# Nanobody designs against an OmpA family protein

A tyrosine stands out from a helix of the target, an OmpA family protein from Weeksellaceae, offering both a ring to lean on and a hydroxyl to hydrogen-bond with. Beside it, a nonpolar patch runs from the helix to neighboring strands, bordered by lysine and arginines.

Target sequence, possibly one domain of the protein: IKGMNSAKQYLVIGATDTRGSASYNKKLSQRRADAVVKYLVNKGVSTSMLVAEGRGKNDLKYPECDPATKCPEWKNEANRRVYFSEK

Starting nanobody: EVQLVESGGGLVQPGGSLRLSCAASGSIFNFIFMAWYRQAPGKGRELVAGIFSGSPPLYADSVKGRFTISRDNAKNTLYLQMNSLRPEDTAVYYCAFIEFDIEGDRPTDYWGQGTLVTVSS

Here is the predicted structure of the unmutated complex.
């Protein structure tokens, strides 16, 4: 399958809630972002366009949720995500 | 679970135009990638155009300058404007939305059933 052409790179970012260690979450979030990049490449997006970045628990949508017990589960769920951003 | 329904396909002469729509049963705001694919008879499914959230659209070389992908988040709809159509654009067109399923710990996609575009004299 032929993919799209672009010189610009884009980030696929993994992020976690604050449960667990920083090193565990860094690795988990990186693995998830890598999986999305691999999936998109298999679906025809050029490898050169995408960079996977795990940010662990250092990229909270709801920063008040550190520790996670301060927040209802729907906010912690929202912190657990993989999303796209321009580099 | 999101359901996707394509519409707008049909028979058109070379040089003509069609606008495809993909209506989603729920919000499309949080998907990572939203795209149109096509499959011509006897061929594999190929990516035509795609939108990452918050970025300029991307296009296959074969359709650049002729097709325009867009979305309307308020209507939960993805569009493909197809201009200057050629016989080689004849295919079933599918919309696809991709997200990461945290609970399943994997990427997940949703596909419509497809809409046929035939470009012929």

Every structure here is computed, and so is every verdict on whether a substitution strengthens, weakens or preserves binding; nothing is measured. Numbering is sequential along each chain and follows no antibody scheme.

At the start, the nanobody's CDR3 lies along the target helix bearing Arg32, Val36 and that tyrosine, Tyr39. CDR1 and CDR2 cover target Leu40, Val45 and Phe84. All substitutions are in the nanobody, and each design is compared with its parent, the best design so far.

## 1. P57T/P107R

Pro57 in CDR2 has no steady contact, while Pro107 in CDR3 rests on target Ala35, Val36 and Tyr39. The design is a better predicted binder and becomes the parent. The pose shifts, Arg107 lies against Tyr39, and the Thr57 backbone hydrogen-bonds to target Tyr10. Removing proline frees a backbone NH, which may help, but neither substitution is tested alone.

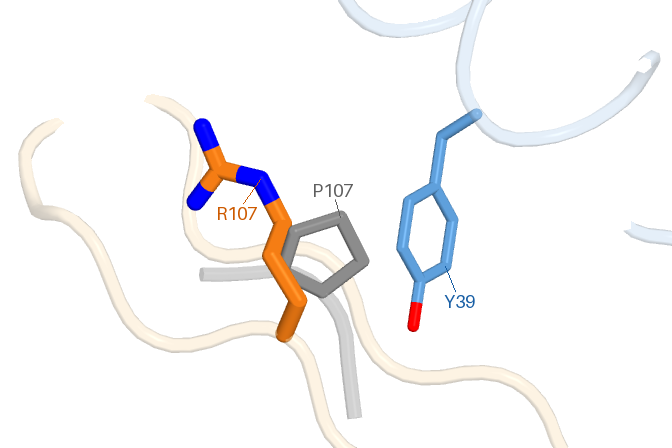
P107R near target Tyr39, with the old binder overlaid on the new pose; the old side chain is gray, the new one orange and the target blue. Each close-up shows one of several predicted models, with close polar atoms joined by dashes; the discussion ignores those that don't recur across predictions.

## 2. F52N/S53T

In CDR2, Phe52 sits against target Tyr10, Leu40, Leu50 and Phe84, and Ser53 grazes Val82 and Phe84. The result is a far poorer predicted binder, with no reliable pose. A small polar amide probably cannot replace a ring in this greasy hollow, though Thr53 may contribute.

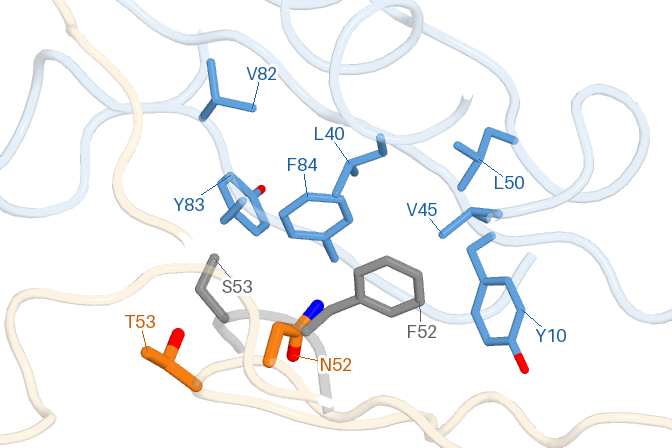
F52N/S53T overlaid on the parent's pose, with target Tyr10, Leu40, Leu50 and Phe84.

## 3. F52M/E99F/F100S

Phe52 fills that hollow; in CDR3, Glu99 brushes target Tyr39 and Phe100 covers Ala35, Val36 and Tyr39. This combination is a poorer predicted binder. Met52 keeps only Leu50 and Phe84, Phe99 finds no steady partner, and Ser100 hardly reaches Val36. Losing two rings from the nonpolar surface is the likely cost.

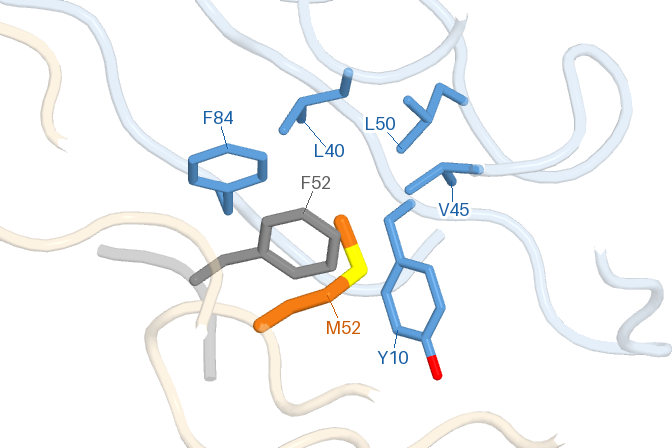
F52M among target Tyr10, Leu40, Val45, Leu50 and Phe84.

## 4. F52M/T57I/D109E

Phe52 changes alongside Thr57, whose backbone bonds to target Tyr10, and CDR3's Asp109, which hydrogen-bonds to Tyr39 and forms a salt bridge with Lys43. Together they give a far poorer predicted binder. Ile57 and Glu109 preserve those polar links, while Met52 again misses Tyr10 and Leu40. The missing ring is a suspect, but the contacts do not explain the size of the drop.

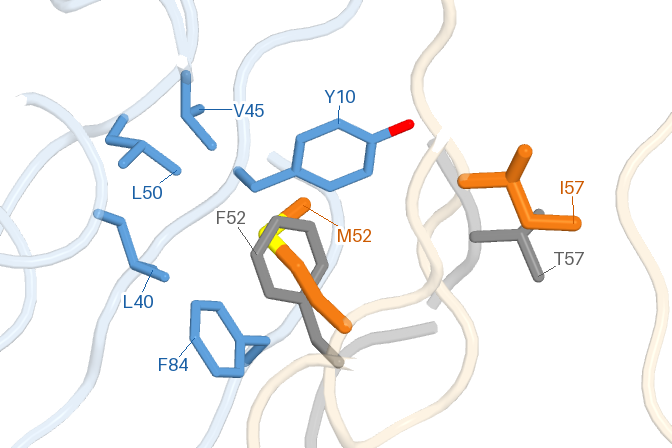
F52M/T57I with target Tyr10, Leu40, Leu50 and Phe84.

## 5. E99M

Glu99 only skims target Tyr39. With methionine, the design is about as good a predicted binder as the parent, which stays. Met99 is just as peripheral, so its charge probably matters little.

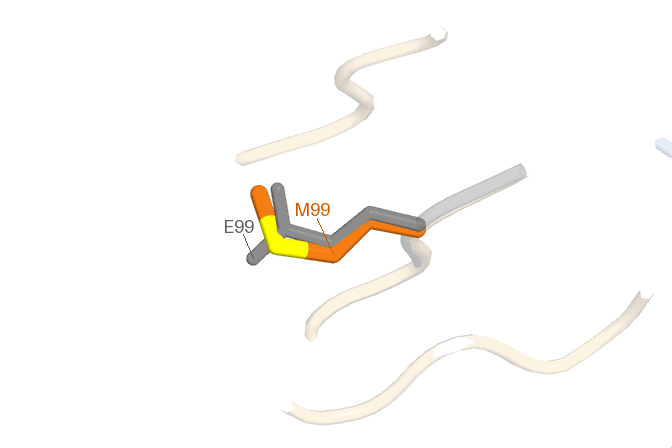
E99M, with no target residue near enough to draw.

## 6. I102D

Ile102 in CDR3 nestles against target Arg32, Arg81 and Val82. Aspartate makes a far poorer predicted binder. The pose shifts, and Asp102 only grazes Arg80, Arg81 and Val82. Nearby arginines might seem to invite an acid, but their long stems are nonpolar, and this spot appears to favor carbon over charge.

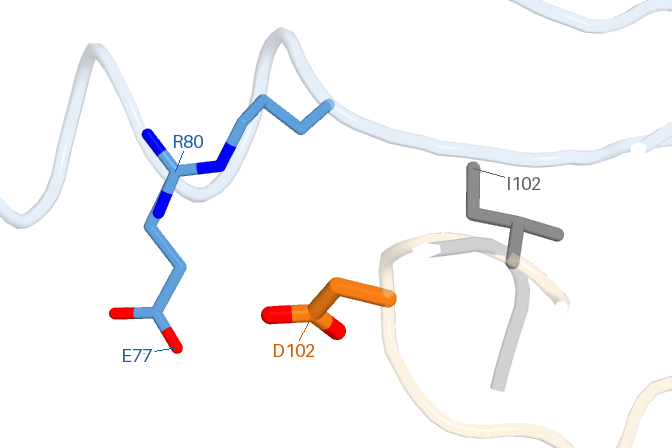
I102D near target Glu77 and Arg80, with the old binder overlaid on the new pose.

## 7. I32M/S53L/I98A

Ile32 in CDR1 touches target Leu40 and Phe84, Ser53 grazes the strand carrying Phe84, and Ile98 in CDR3 meets Tyr39 and Lys43. The variant is a far poorer predicted binder. Leu53 gains packing and a backbone hydrogen bond with Phe84, but Met32 loses Leu40 and Ala98 loses Lys43. Thinner cover over the helix may outweigh the gain.

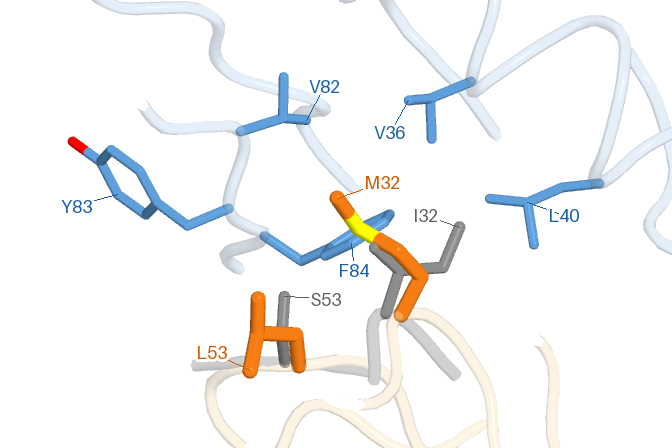
I32M/S53L with target Val36, Leu40, Val82 and Phe84.

## 8. F33V

Phe33 in CDR1 spans target Leu40 and Val45. This substitution alone yields a far poorer predicted binder. Val33 reaches only Leu40, and the nanobody's Phe52 loses Leu40 and Leu50. The large ring probably fills space that valine leaves empty.

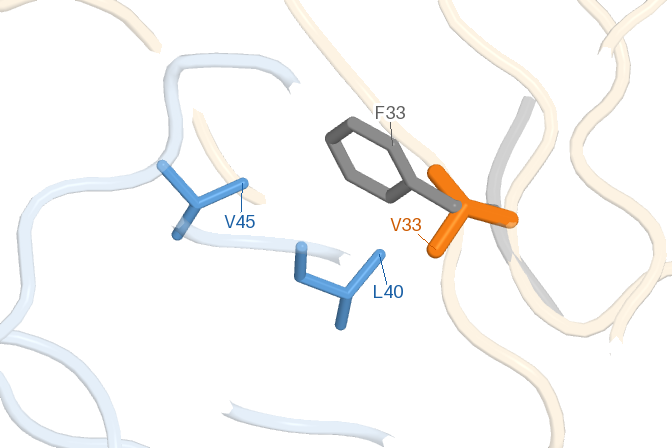
F33V beside target Leu40 and Val45.

## 9. I102V/E103D

Ile102 contacts target Arg32, Arg81 and Val82, and its neighbor Glu103 both lies against Arg80 and forms a salt bridge with it. Shortening both produces a poorer predicted binder. Val102 gains Arg80 and a backbone hydrogen bond to Arg32 but loses Val82; Asp103 keeps the bridge without the packing. Reduced reach may be responsible, at either position.

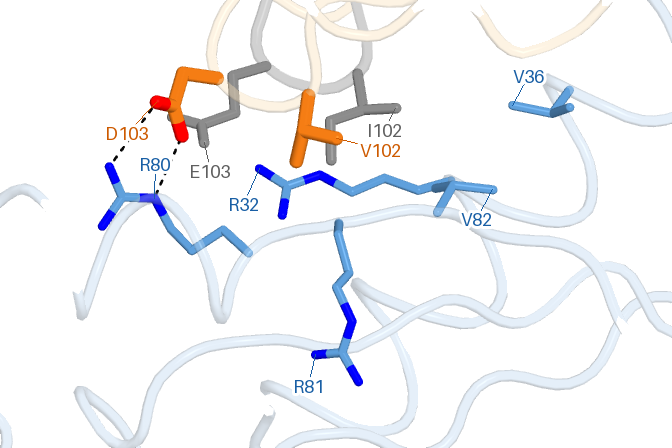
I102V/E103D with target Arg32, Arg80, Arg81 and Val82.

## 10. I102L

Ile102, against target Arg32, Arg81 and Val82, is exchanged for its isomer. The design is a comparable predicted binder and is not carried forward. Leu102 keeps the same partners, suggesting that nonpolar bulk counts for more than branching.

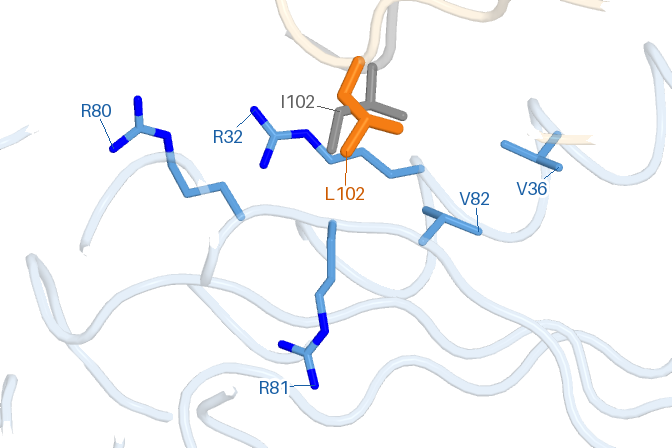
I102L with target Arg32, Arg81 and Val82.

## 11. E103W

Glu103 pairs with target Arg80. Tryptophan here gives a poorer predicted binder. Its ring lies against Arg32 and Arg80, but the added surface apparently does not repay the lost salt bridge.

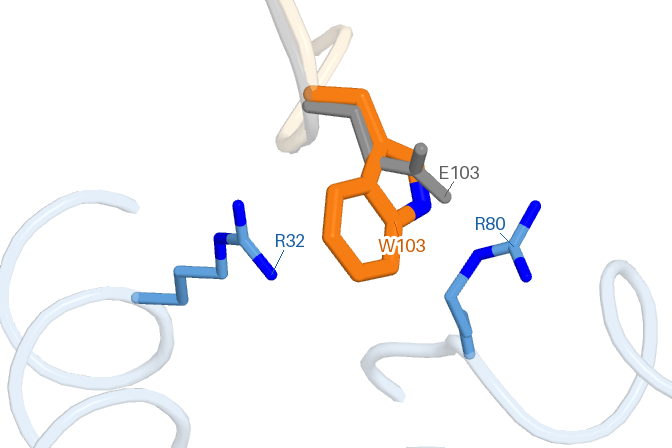
E103W beside target Arg32 and Arg80.

## 12. S53Q

Ser53 makes glancing contact with target Val82 and Phe84. The variant is neither a better nor a poorer predicted binder, so serine stays. Gln53 does settle against Phe84, but that extra contact seems to be worth little.

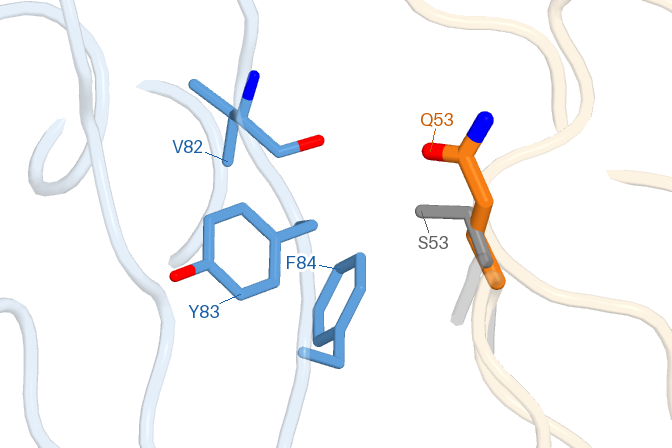
S53Q beside target Val82, Tyr83 and Phe84.

## 13. S53N/I102A/R107K

Ser53 is marginal, Ile102 contacts target Arg32, Arg81 and Val82, and Arg107 leans on Tyr39. The trio makes a far poorer predicted binder. Asn53 stays marginal and Lys107 touches Ala35 and Tyr39, while Ala102 trades its packing for a backbone hydrogen bond with Val82. That lost bulk is a plausible cause, though it is not isolated.

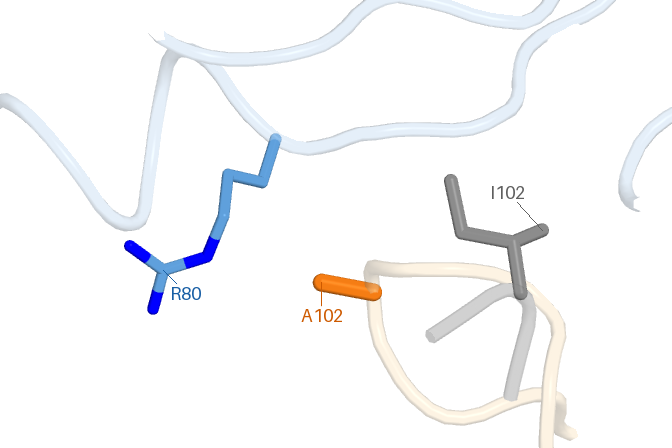
I102A near target Arg80, with the old binder overlaid on the new pose.

## 14. F52P/S53R

Phe52 contacts target Tyr10, Leu40, Leu50 and Phe84, with Ser53 at the patch's edge. A poorer predicted binder results. Pro52 retains only Phe84, while Arg53 hydrogen-bonds to the backbone at Val82 and Phe84. These bonds may partly offset the emptied hollow.

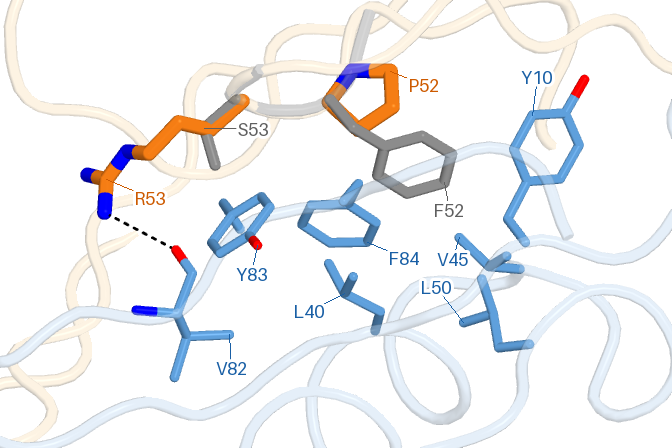
F52P/S53R with target Tyr10, Leu40, Leu50, Val82 and Phe84.

## 15. F52Y/P56S/D109N

Phe52 occupies the hollow, Pro56 in CDR2 rests on target Tyr10, Phe84 and Ser85, and Asp109 links Tyr39 and Lys43. The design is a far poorer predicted binder, and no pose can be trusted. A buried hydroxyl at position 52 or the lost charge at 109 could be costly, but the three effects cannot be separated.

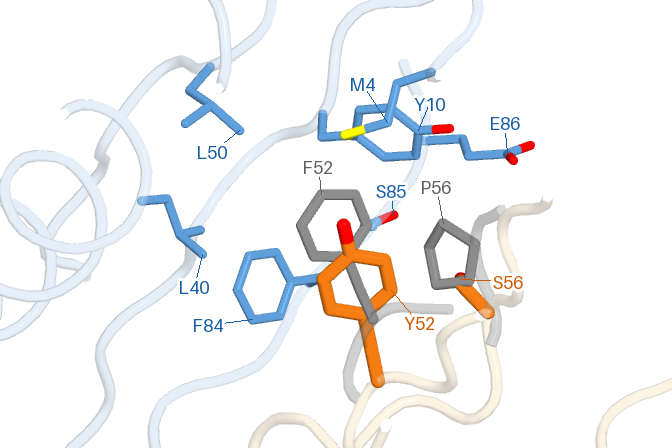
F52Y/P56S with target Tyr10, Leu40, Leu50, Phe84 and Ser85.

## 16. P56H

Pro56 sits on target Tyr10, Phe84 and Ser85. Histidine leaves the design a poorer predicted binder. His56 keeps Tyr10 and Phe84 but not Ser85, and the nanobody's Ile32 slips off Phe84. The larger ring may fit awkwardly here.

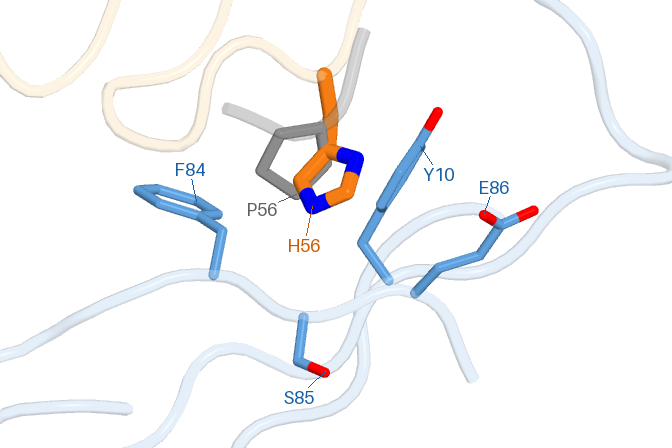
P56H with target Tyr10, Phe84, Ser85 and Glu86.

## 17. G54N

Gly54 in CDR2 has no steady target contact. With asparagine, the design is a better predicted binder and takes over as parent. Asn54 lies against target Phe84 and hydrogen-bonds to its backbone. An amide suits an exposed strand edge, which likely explains the gain even though the nanobody's Phe52 loses Leu40 and Leu50.

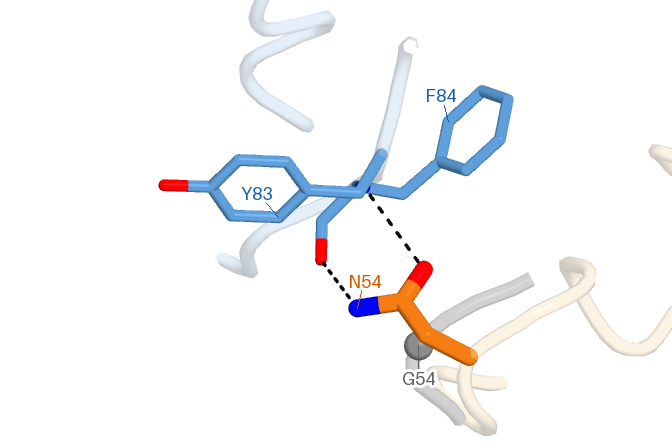
G54N beside target Tyr83 and Phe84.

## 18. N30G/P56G/R107F

In this parent, CDR1's Asn30 has no steady contact, Pro56 touches target Tyr10 and Phe84, and Arg107 leans on Tyr39 and bonds to it through the backbone. The design is a better predicted binder, and all three substitutions are kept. In a shifted pose, Phe107 covers Ala35, Val36 and Tyr39, and the nanobody's Phe52 regains Leu40 and adds Met49. Gly30 makes no steady contact and Gly56 only brushes Tyr10. The new ring plausibly suits the helix face, though the glycines may help by letting the loops adjust.

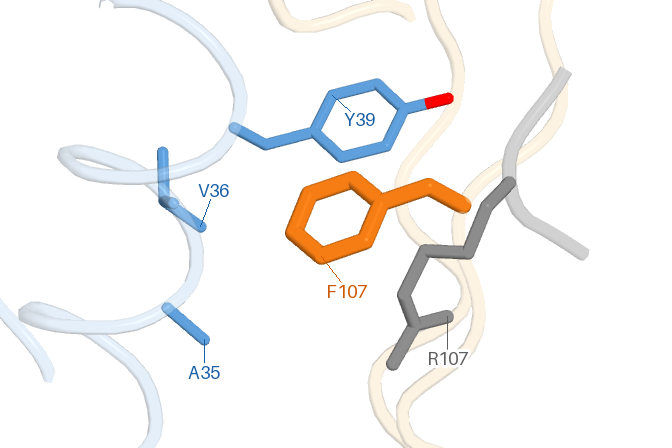
R107F against target Ala35, Val36 and Tyr39.

## What the target wants from a binder

The best design overall is design 18, which carries N30G/G54N/P56G/P57T/P107F relative to the start. It is a far better predicted binder than the starting nanobody, and its interface is modelled with confidence.

Final nanobody: EVQLVESGGGLVQPGGSLRLSCAASGSIFGFIFMAWYRQAPGKGRELVAGIFSNSGTLYADSVKGRFTISRDNAKNTLYLQMNSLRPEDTAVYYCAFIEFDIEGDRFTDYWGQGTLVTVSS

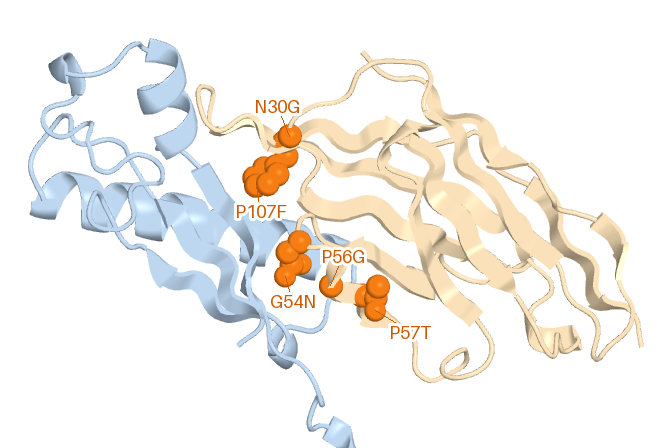
The final complex, with the target pale blue, the binder pale orange and side chains that differ from the start as orange spheres.

The predictions favor aromatic cover for the nonpolar center. The nanobody's Phe33 spans target Leu40 and Val45, Phe52 fills the hollow lined by Tyr10, Leu40, Leu50 and Phe84, and Phe100 and Phe107 flank Val36. Single substitutions support phenylalanine at position 33 and isoleucine or leucine at 102, against the target's arginine stems. Evidence for the other rings, and for Ile32 and Ile98, comes only from combined substitutions.

At the rim, the predictions favor polar partners: the nanobody's Asn54 beside target Phe84, Glu103 with Arg80, Asp105 with Arg32, and Asp109 with Tyr39 and Lys43. Framework Tyr37 also bonds to the target's Lys43 backbone. Nanobody positions 53 and 99 appear to have some latitude.

The predictions argue against shrinking the central nonpolar side chains, placing an acid at 102, histidine at 56 or tryptophan at 103. Every design that replaces Phe52 is a poorer predicted binder, and new hydrogen bonds do not rescue the designs that strip bulk from the center.